# An antibody Fv against a MucR family regulator

The surface covered by this antibody centred on the end of a helix and the loop that follows it, in a MucR family transcriptional regulator from Rhodobacterales. Charged side chains ringed the site, with exposed backbone and a little leucine surface in the middle.

Target sequence: MSGTGAGDGSGRGLRPRPAVPVETSVTPDYIICLETGRKLVLLRRHLRERLNLTPEEYRRKWGLPPEYPMAAPNYARKRAQIYP

Starting Fv: VH: EVQLQESGPSLVKPSQTLSLTCSVTGDSDPSVAKSWIRKFPGNKLEYMGYILASGYTNYHPSLKSRISITRDTSKNQYYLQLNSVTTEDTATYYCARGGLDYWGQGTSVTVSS VL: DIVLTQSPATLSVTPGDSVSLSCRASQSVDDELHWYQQKSHESPRLLIKYASTRVSGIPSRFSGSGSGTDFTLSINSVETEDFGMYFCQQRQGQPRTFGGGTKLEIK

Backbone model:
């Protein structure tokens, strides 16, 4: 059986190593995808279109809380002001 | 343009391991997920699983005890290994990229004694 | 597993007819419902992603609608090149699953 999350074919309980530390992955203007290391404004779109991951699957994989953002905070705030 | 091509044996005996390769060319973003899908006789499609560049995999639960998807990022190749095959594994096998917007041509595999 | 039920299994039409193909999910898949066309001896081709978004290069006669559990692929004025199999797929749940398909054939 391959190792969990840390390499190819992993299925065990070991958490894979993220591209950056979780605690530094969110800034007001961008989120860094823990899987790819990419800086993104719209994480959800990246997950769906490139990685075949739902937000729930992504959060579960990385042990993230349900409130972990799927868009950069400043973008989400600006969008909420425009589209109440 | 992204192109995917499956290769491997067209005939495998029961109880043996099916091993297939997906070779990808023209891919400007190798971080995009690569999937294996198979089509059984009778036009039924099964999503077998996928792999990310990081090595993260997700497998169909019914295959989890027998399937392994791996990759070699330096060769841009992705591998399917299916252990302990039976005649029920006879199918056309496809690899696909991302949101399944690019598919290989498919390779027909028969499991027979 | 989320089961996708496609109906009808076979749809016989004359070129120029307009048709609707149904895909019903056993539980909500939100907008994670995608439509593929597969002609004989070809690989599947993505037509519609996220229930209603037409993929670049797909003719405007194809459209998708629905959300949750009930989805429809519509083809306005079927052309001879449209005959073949049509499959829906969900990517909301694990495992990802396909419907059983609808065969669109010439009457």
């Amino acid at each position: 059986m391959s190792g969990t999350g840390a390499g190819d074919g992993s299925g065990r309980g070991l958490r894979p190593r993220p591209a950056v530390p979780v605690e530094t992955s969110v800034t007001p203007d961008y989120i860094i995808c823990l899987e790819t290391g990419r800086k993104l404004v719209l994480l959800r779109r990246h997950l769906r279109e490139r990685l075949n991951l739902t937000p729930e699957e992504y959060r579960r994989k990385w042990g993230l809380p349900p409130e972990y953002p799927m868009a950069a905070p400043n973008y989400a705030r600006k969008r909420a002001q425009i589209y109440p | 343009e992204v192109q995917l091509q499956e290769s491997g044996p067209s005939l495998v005996k029961p109880s043996q391991t099916l091993s297939l390769t997906c070779s990808v060319t023209g891919d400007s973003d190798p971080s995009v997920a690569k999937s294996w899908i198979r089509k059984f006789p009778g036009n039924k499609l099964e999503y077998m699983g996928y792999i990310l560049a990081s090595g993260y995999t997700n497998y169909h639960p019914s295959l989890k005890s027998r399937i392994s998807i791996t990759r070699d990022t330096s060769k841009n190749q992705y591998y399917l290994q299916l252990n302990s095959v039976t005649t029920e594994d006879t199918a056309t096998y496809y690899c696909a990229r991302g949101g399944l917007d690019y598919w290989g041509q498919g390779t027909s595999v028969t499991v027979s004694s | 597993d989320i089961v996708l039920t496609q109906s009808p299994a076979t749809l016989s039409v004359t070129p120029g007819d307009s048709v609707s193909l149904s895909c019903r999910a056993s539980q909500s898949v939100d907008d994670e419902l995608h439509w593929y066309q597969q002609k004989s001896h070809e690989s599947p081709r993505l037509l519609i992603k996220y229930a209603s978004t037409r993929v670049s290069g797909i003719p405007s006669r194809f459209s998708g609608s629905g959300s949750g559990t009930d989805f429809t692929l519509s083809i306005n004025s079927v052309e001879t090149e449209d005959f073949g199999m049509y499959f829906c797929q969900q990517r909301q749940g694990q495992p990802r699953t396909f419907g059983g398909g609808t065969k669109l054939e010439i009457k």

All structures and binding changes here were computed, by a model that scored predicted interfaces, and none was measured. Numbering runs sequentially along each chain. Antibody residues carry HC (heavy chain) or LC (light chain), and residues without a prefix belong to the target.

At the start, the helix end, R48 to L51, lay against both chains. LC D31 and LC E32 formed salt bridges with R48, while HC D29 paired with R38 and R50. Just beyond, N52 hydrogen-bonded to HC Y47, HC Y50 and LC R96, which also reached E57 in the next helix. CDR-H2 covered E35 and K61. Each mutant was compared with the reference, the best design up to that point.

## The helix end

The first mutant was LC K49N, at a framework lysine that only grazed E49. It was strongly disfavored by the calculation, and no reliable pose emerged. So light a contact hardly explained this, although the lysine may have offered useful charge near E49 or supported the neighbouring loop.

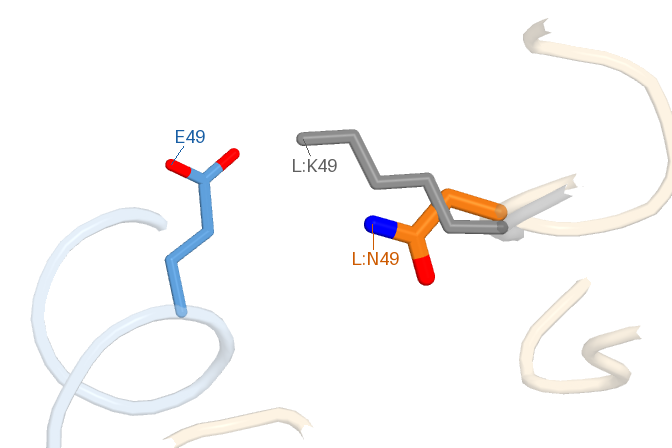
LC K49N, laid onto the reference pose near E49, with the old side chain in gray, the new one in orange and target residues in blue. Dashes in these pictures mark polar contacts in a single prediction; a bond that most other predictions lack is treated as absent in the text.

HC A33D changed an alanine that packed against L51 and made a main-chain hydrogen bond with R50. Predicted affinity fell sharply. The model could not place the complex with confidence, but such a close backbone approach probably left little room for a larger side chain, especially a charged one.

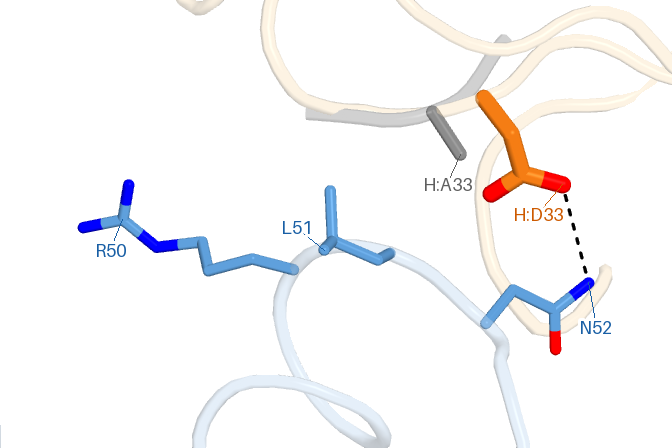
HC A33D with target R50, L51 and N52.

## The flanks of the site

The next mutant combined HC A53P with LC E32F, LC T53E and LC Q92K. LC E32 had paired with R48 and LC Q92 had brushed T54 and E57, while the other two had no stable contact. It ranked better and became the reference, with all four mutations carried forward.

The pose shifted. HC P53 now lay against E35 and L51, and LC F32 against T54; LC K92 stayed peripheral and LC E53 made no lasting contact. HC L52 also reached L53, and HC S54 gained packing on P16 and a backbone hydrogen bond to E35. Better packing plausibly outweighed the lost salt bridge, but no single mutation could be credited.

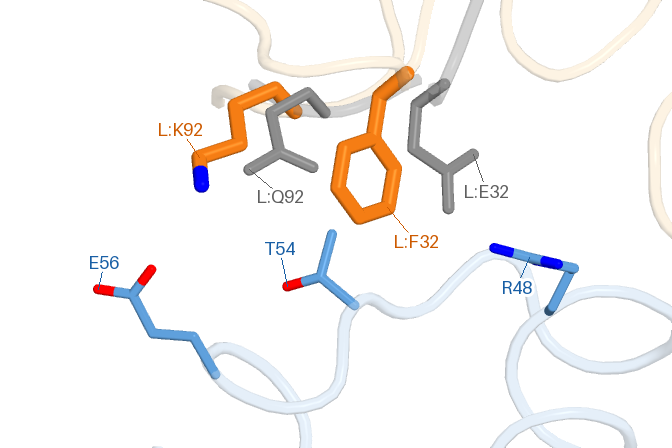
LC E32F and LC Q92K with target R48, T54 and E56.

LC F32R replaced the phenylalanine resting on T54. This mutant ranked worse. The arginine kept that contact and paired with E56, and LC E53 found R48, but the new positive charge sat near R44 and CDR-H2 lost its packing on P16. Repulsion and lost packing may have cost more than the exposed salt bridges returned.

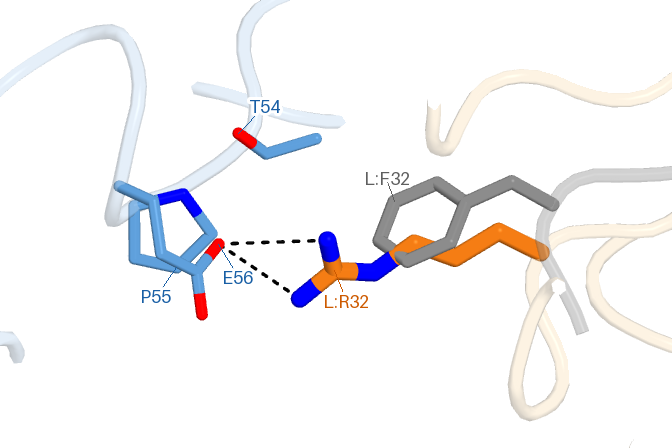
LC F32R with target T54, P55 and E56.

LC Y50R exchanged a tyrosine that lay against R48. Predicted affinity was essentially unchanged, and the tyrosine stayed. The arginine still packed on R48 despite their like charges, perhaps because guanidinium groups can stack much as a ring and an arginine do.

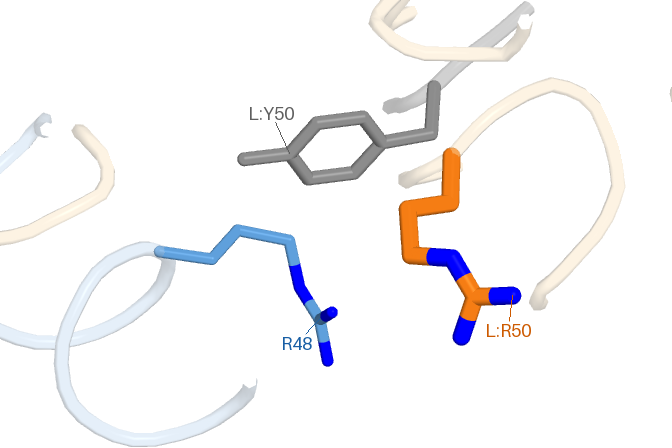
LC Y50R with target R48.

## The heavy-chain contacts and the N52 loop

HC S54Q lengthened a serine that touched P16 and hydrogen-bonded to E35 through both side chain and backbone. The calculation heavily disfavored it and gave no trustworthy pose. Glutamine can also donate hydrogen bonds, so its length was the likelier problem in a spot where the backbone itself met the target.

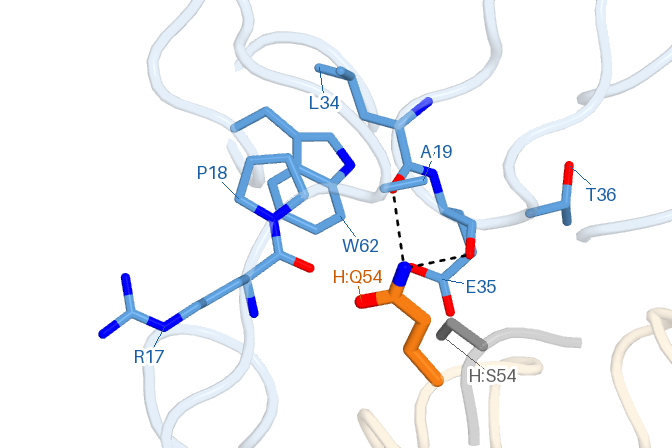
HC S54Q with surrounding target residues, including P18, E35, T36 and W62.

HC A33L put leucine in place of the alanine against R50 and L51. It ranked far worse, again without a dependable pose. Since a hydrophobic replacement fared as poorly as aspartate, size looked like the shared difficulty.

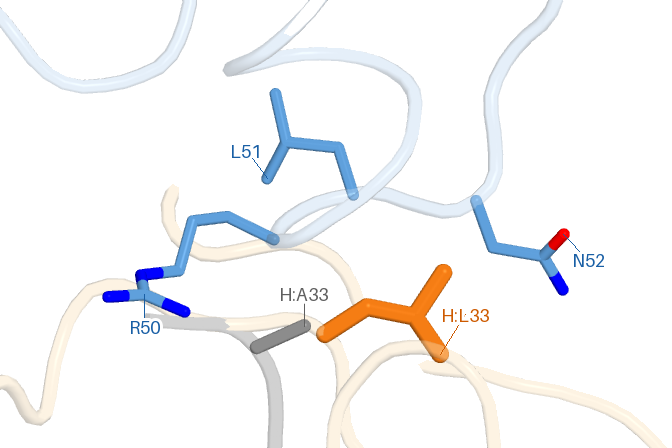
HC A33L with target R50, L51 and N52.

Another mutant brought together HC S35N, HC P53L, HC G99S and LC R96M. HC S35 and HC G99 had only skimmed N52 and E49, respectively, and HC P53 had packed on E35 and L51. LC R96 had hydrogen-bonded to the side chain and backbone of N52 and paired with E57. Predicted affinity fell, and the reference stood.

In the shifted pose, HC N35 hydrogen-bonded to N52 and HC S99 to the backbone of E49. However, LC M96 merely packed on N52, HC L53 lost contact, and HC S54 gave up P16 and its backbone bond to E35. Losing the arginine's polar network was a plausible cause, though it could not be separated from the other changes.

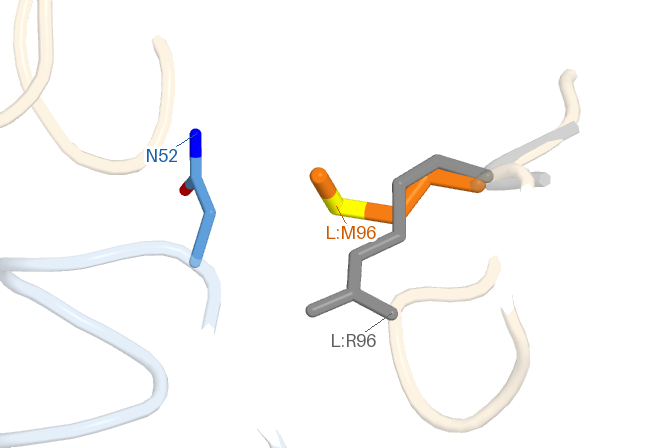
LC R96M near target N52, with the reference binder laid onto the mutant's pose.

## The heavy-chain loops and their edges

HC G99A added a methyl group to the CDR-H3 glycine that skimmed E49. The calculation favored it, and it became the reference. The alanine packed on E49 and made a main-chain hydrogen bond with it, probably helped by a less flexible backbone. Serine had made the same contacts, suggesting that the previous mutant's losses arose elsewhere.

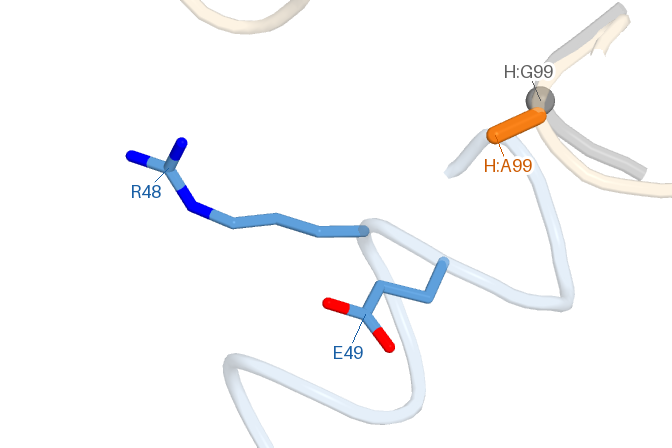
HC G99A with target R48 and E49.

HC T57L altered a threonine in marginal contact with G5, near the target's N terminus. The ranking hardly moved, so it was not kept. The leucine found no steady partner, as might be expected beside a glycine-rich and presumably mobile segment.

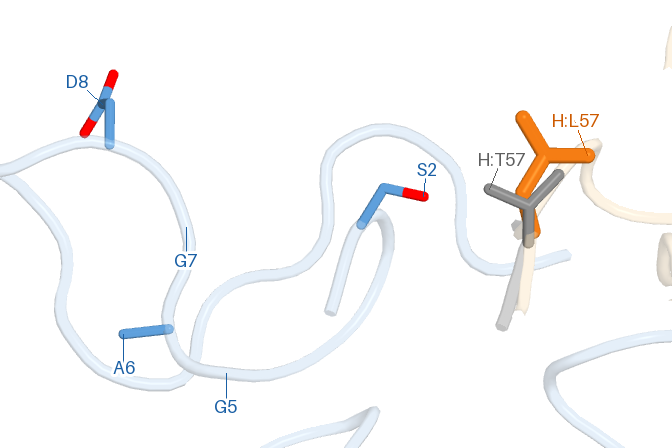
HC T57L with target S2, G5, A6, G7 and D8.

With HC V32W, a valine packed against R50 gave way to tryptophan. Predicted affinity rose, making this the new reference. The tryptophan also packed on R50, HC S31 gained hydrogen bonds to R38 and R50, and HC R97 no longer sat close to the like charge of R50. An indole offers arginine a broad, electron-rich face, which together with the reduced repulsion could explain the gain.

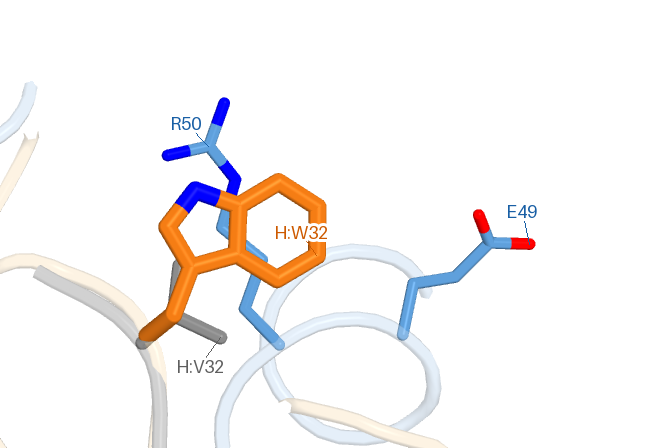
HC V32W with target E49 and R50.

HC P30T changed a nearby proline that had no lasting target contact. The calculation was indifferent, and the proline was retained. Threonine made no contact either, and the loop apparently did not depend on the ring.

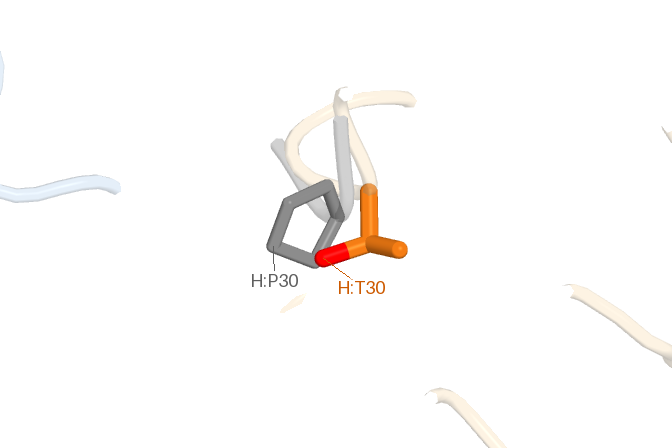
HC P30T, with no target residue close enough to be drawn.

## Across both chains

HC A33I, HC L52I, LC F32E and LC Q94L were then tried together. HC A33 had contacted R50 and L51, and HC L52 had packed on E35, L51 and L53. LC F32 had rested on T54, and LC Q94 had hydrogen-bonded to E57. The combination ranked far worse, with no credible pose. Given the aspartate and leucine results, isoleucine at HC 33 was the leading suspect, but the other mutations may have contributed.

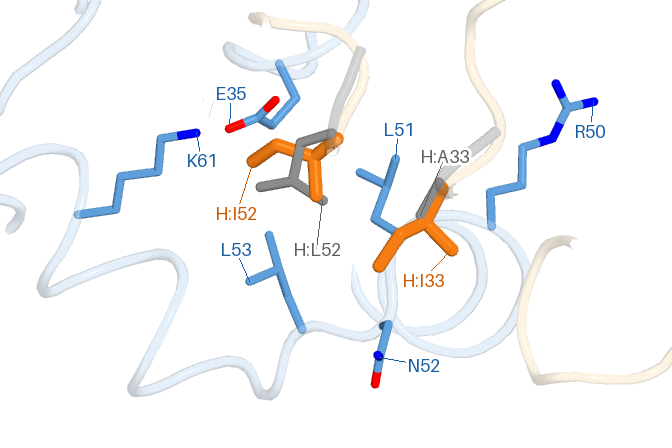
HC L52I and HC A33I, laid onto the reference pose, with target E35, R50, L51, N52, L53 and K61.

HC S31G removed the side chain of a serine that packed on T36 and hydrogen-bonded to R38 and R50. Predicted affinity held about level, leaving the reference in place. Glycine only brushed T36, R50 and L51. The serine's hydrogen bonds therefore seemed to be worth little, and were unlikely to explain the tryptophan's benefit.

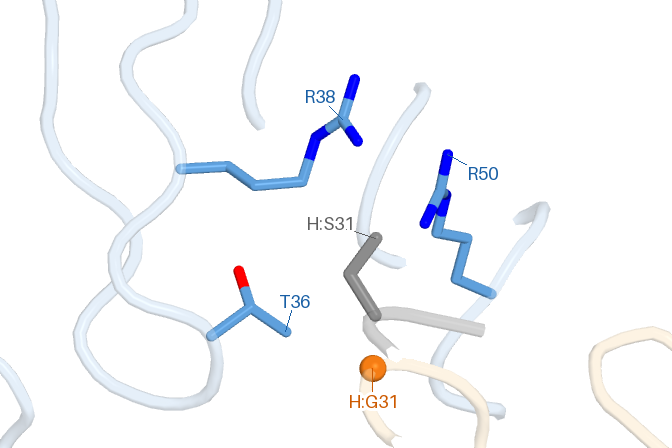
HC S31G as a single mutation, with target T36, R38 and R50.

HC S31G was also combined with HC K34L, HC Y59F and LC R91S. Apart from the serine's contacts with T36, R38 and R50, the old residues touched little: LC R91 grazed N52 and T54, and the other two had no steady partner. This mutant was favored by the calculation and became the reference.

None of the new residues made a firm contact. HC Y50 traded its contacts with N52 for packing on L53, and HC Y56 left P16. Since HC S31G alone had been neutral, the gain probably involved the other mutations, perhaps through loop support or reduced positive charge, but the contacts did not settle it.

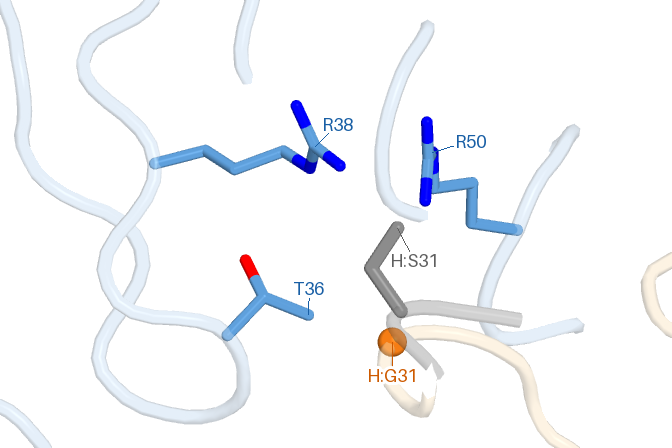
HC S31G within the combined mutant, with target T36, R38 and R50.

## The whole interface

That mutant was the best design overall, with a confidently predicted interface, and it ranked far better than the start. It carried HC S31G, V32W, K34L, A53P, Y59F and G99A, together with LC E32F, T53E, R91S and Q92K.

Final Fv: VH: EVQLQESGPSLVKPSQTLSLTCSVTGDSDPGWALSWIRKFPGNKLEYMGYILPSGYTNFHPSLKSRISITRDTSKNQYYLQLNSVTTEDTATYYCARGALDYWGQGTSVTVSS VL: DIVLTQSPATLSVTPGDSVSLSCRASQSVDDFLHWYQQKSHESPRLLIKYASERVSGIPSRFSGSGSGTDFTLSINSVETEDFGMYFCQQSKGQPRTFGGGTKLEIK

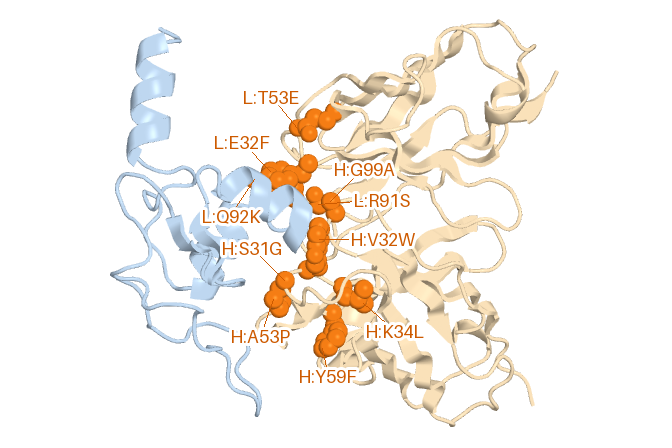
The final complex, with the target in pale blue, the binder in pale orange and side chains that differ from the start as orange spheres.

The predictions favored small residues where the antibody backbone met the target: alanine at HC 33 against R50 and L51, alanine at HC 99 against E49, and serine at HC 54 against E35. Around them they favored packing side chains, with tryptophan at HC 32 on R50 and phenylalanine over arginine at LC 32 on T54. HC Y50, HC L52 and HC P53 covered L51 and L53, though their individual contributions were not isolated.

The best model also kept acidic HC D29 and LC D31 opposite R50 and R48, and polar HC Y47, LC Q94 and LC R96 at N52 and E57. HC 30, HC 31, HC 57 and LC 50 tolerated the replacements tried. The changes the predictions most clearly warned against were enlarging HC A33 or HC S54 and replacing LC K49 with asparagine.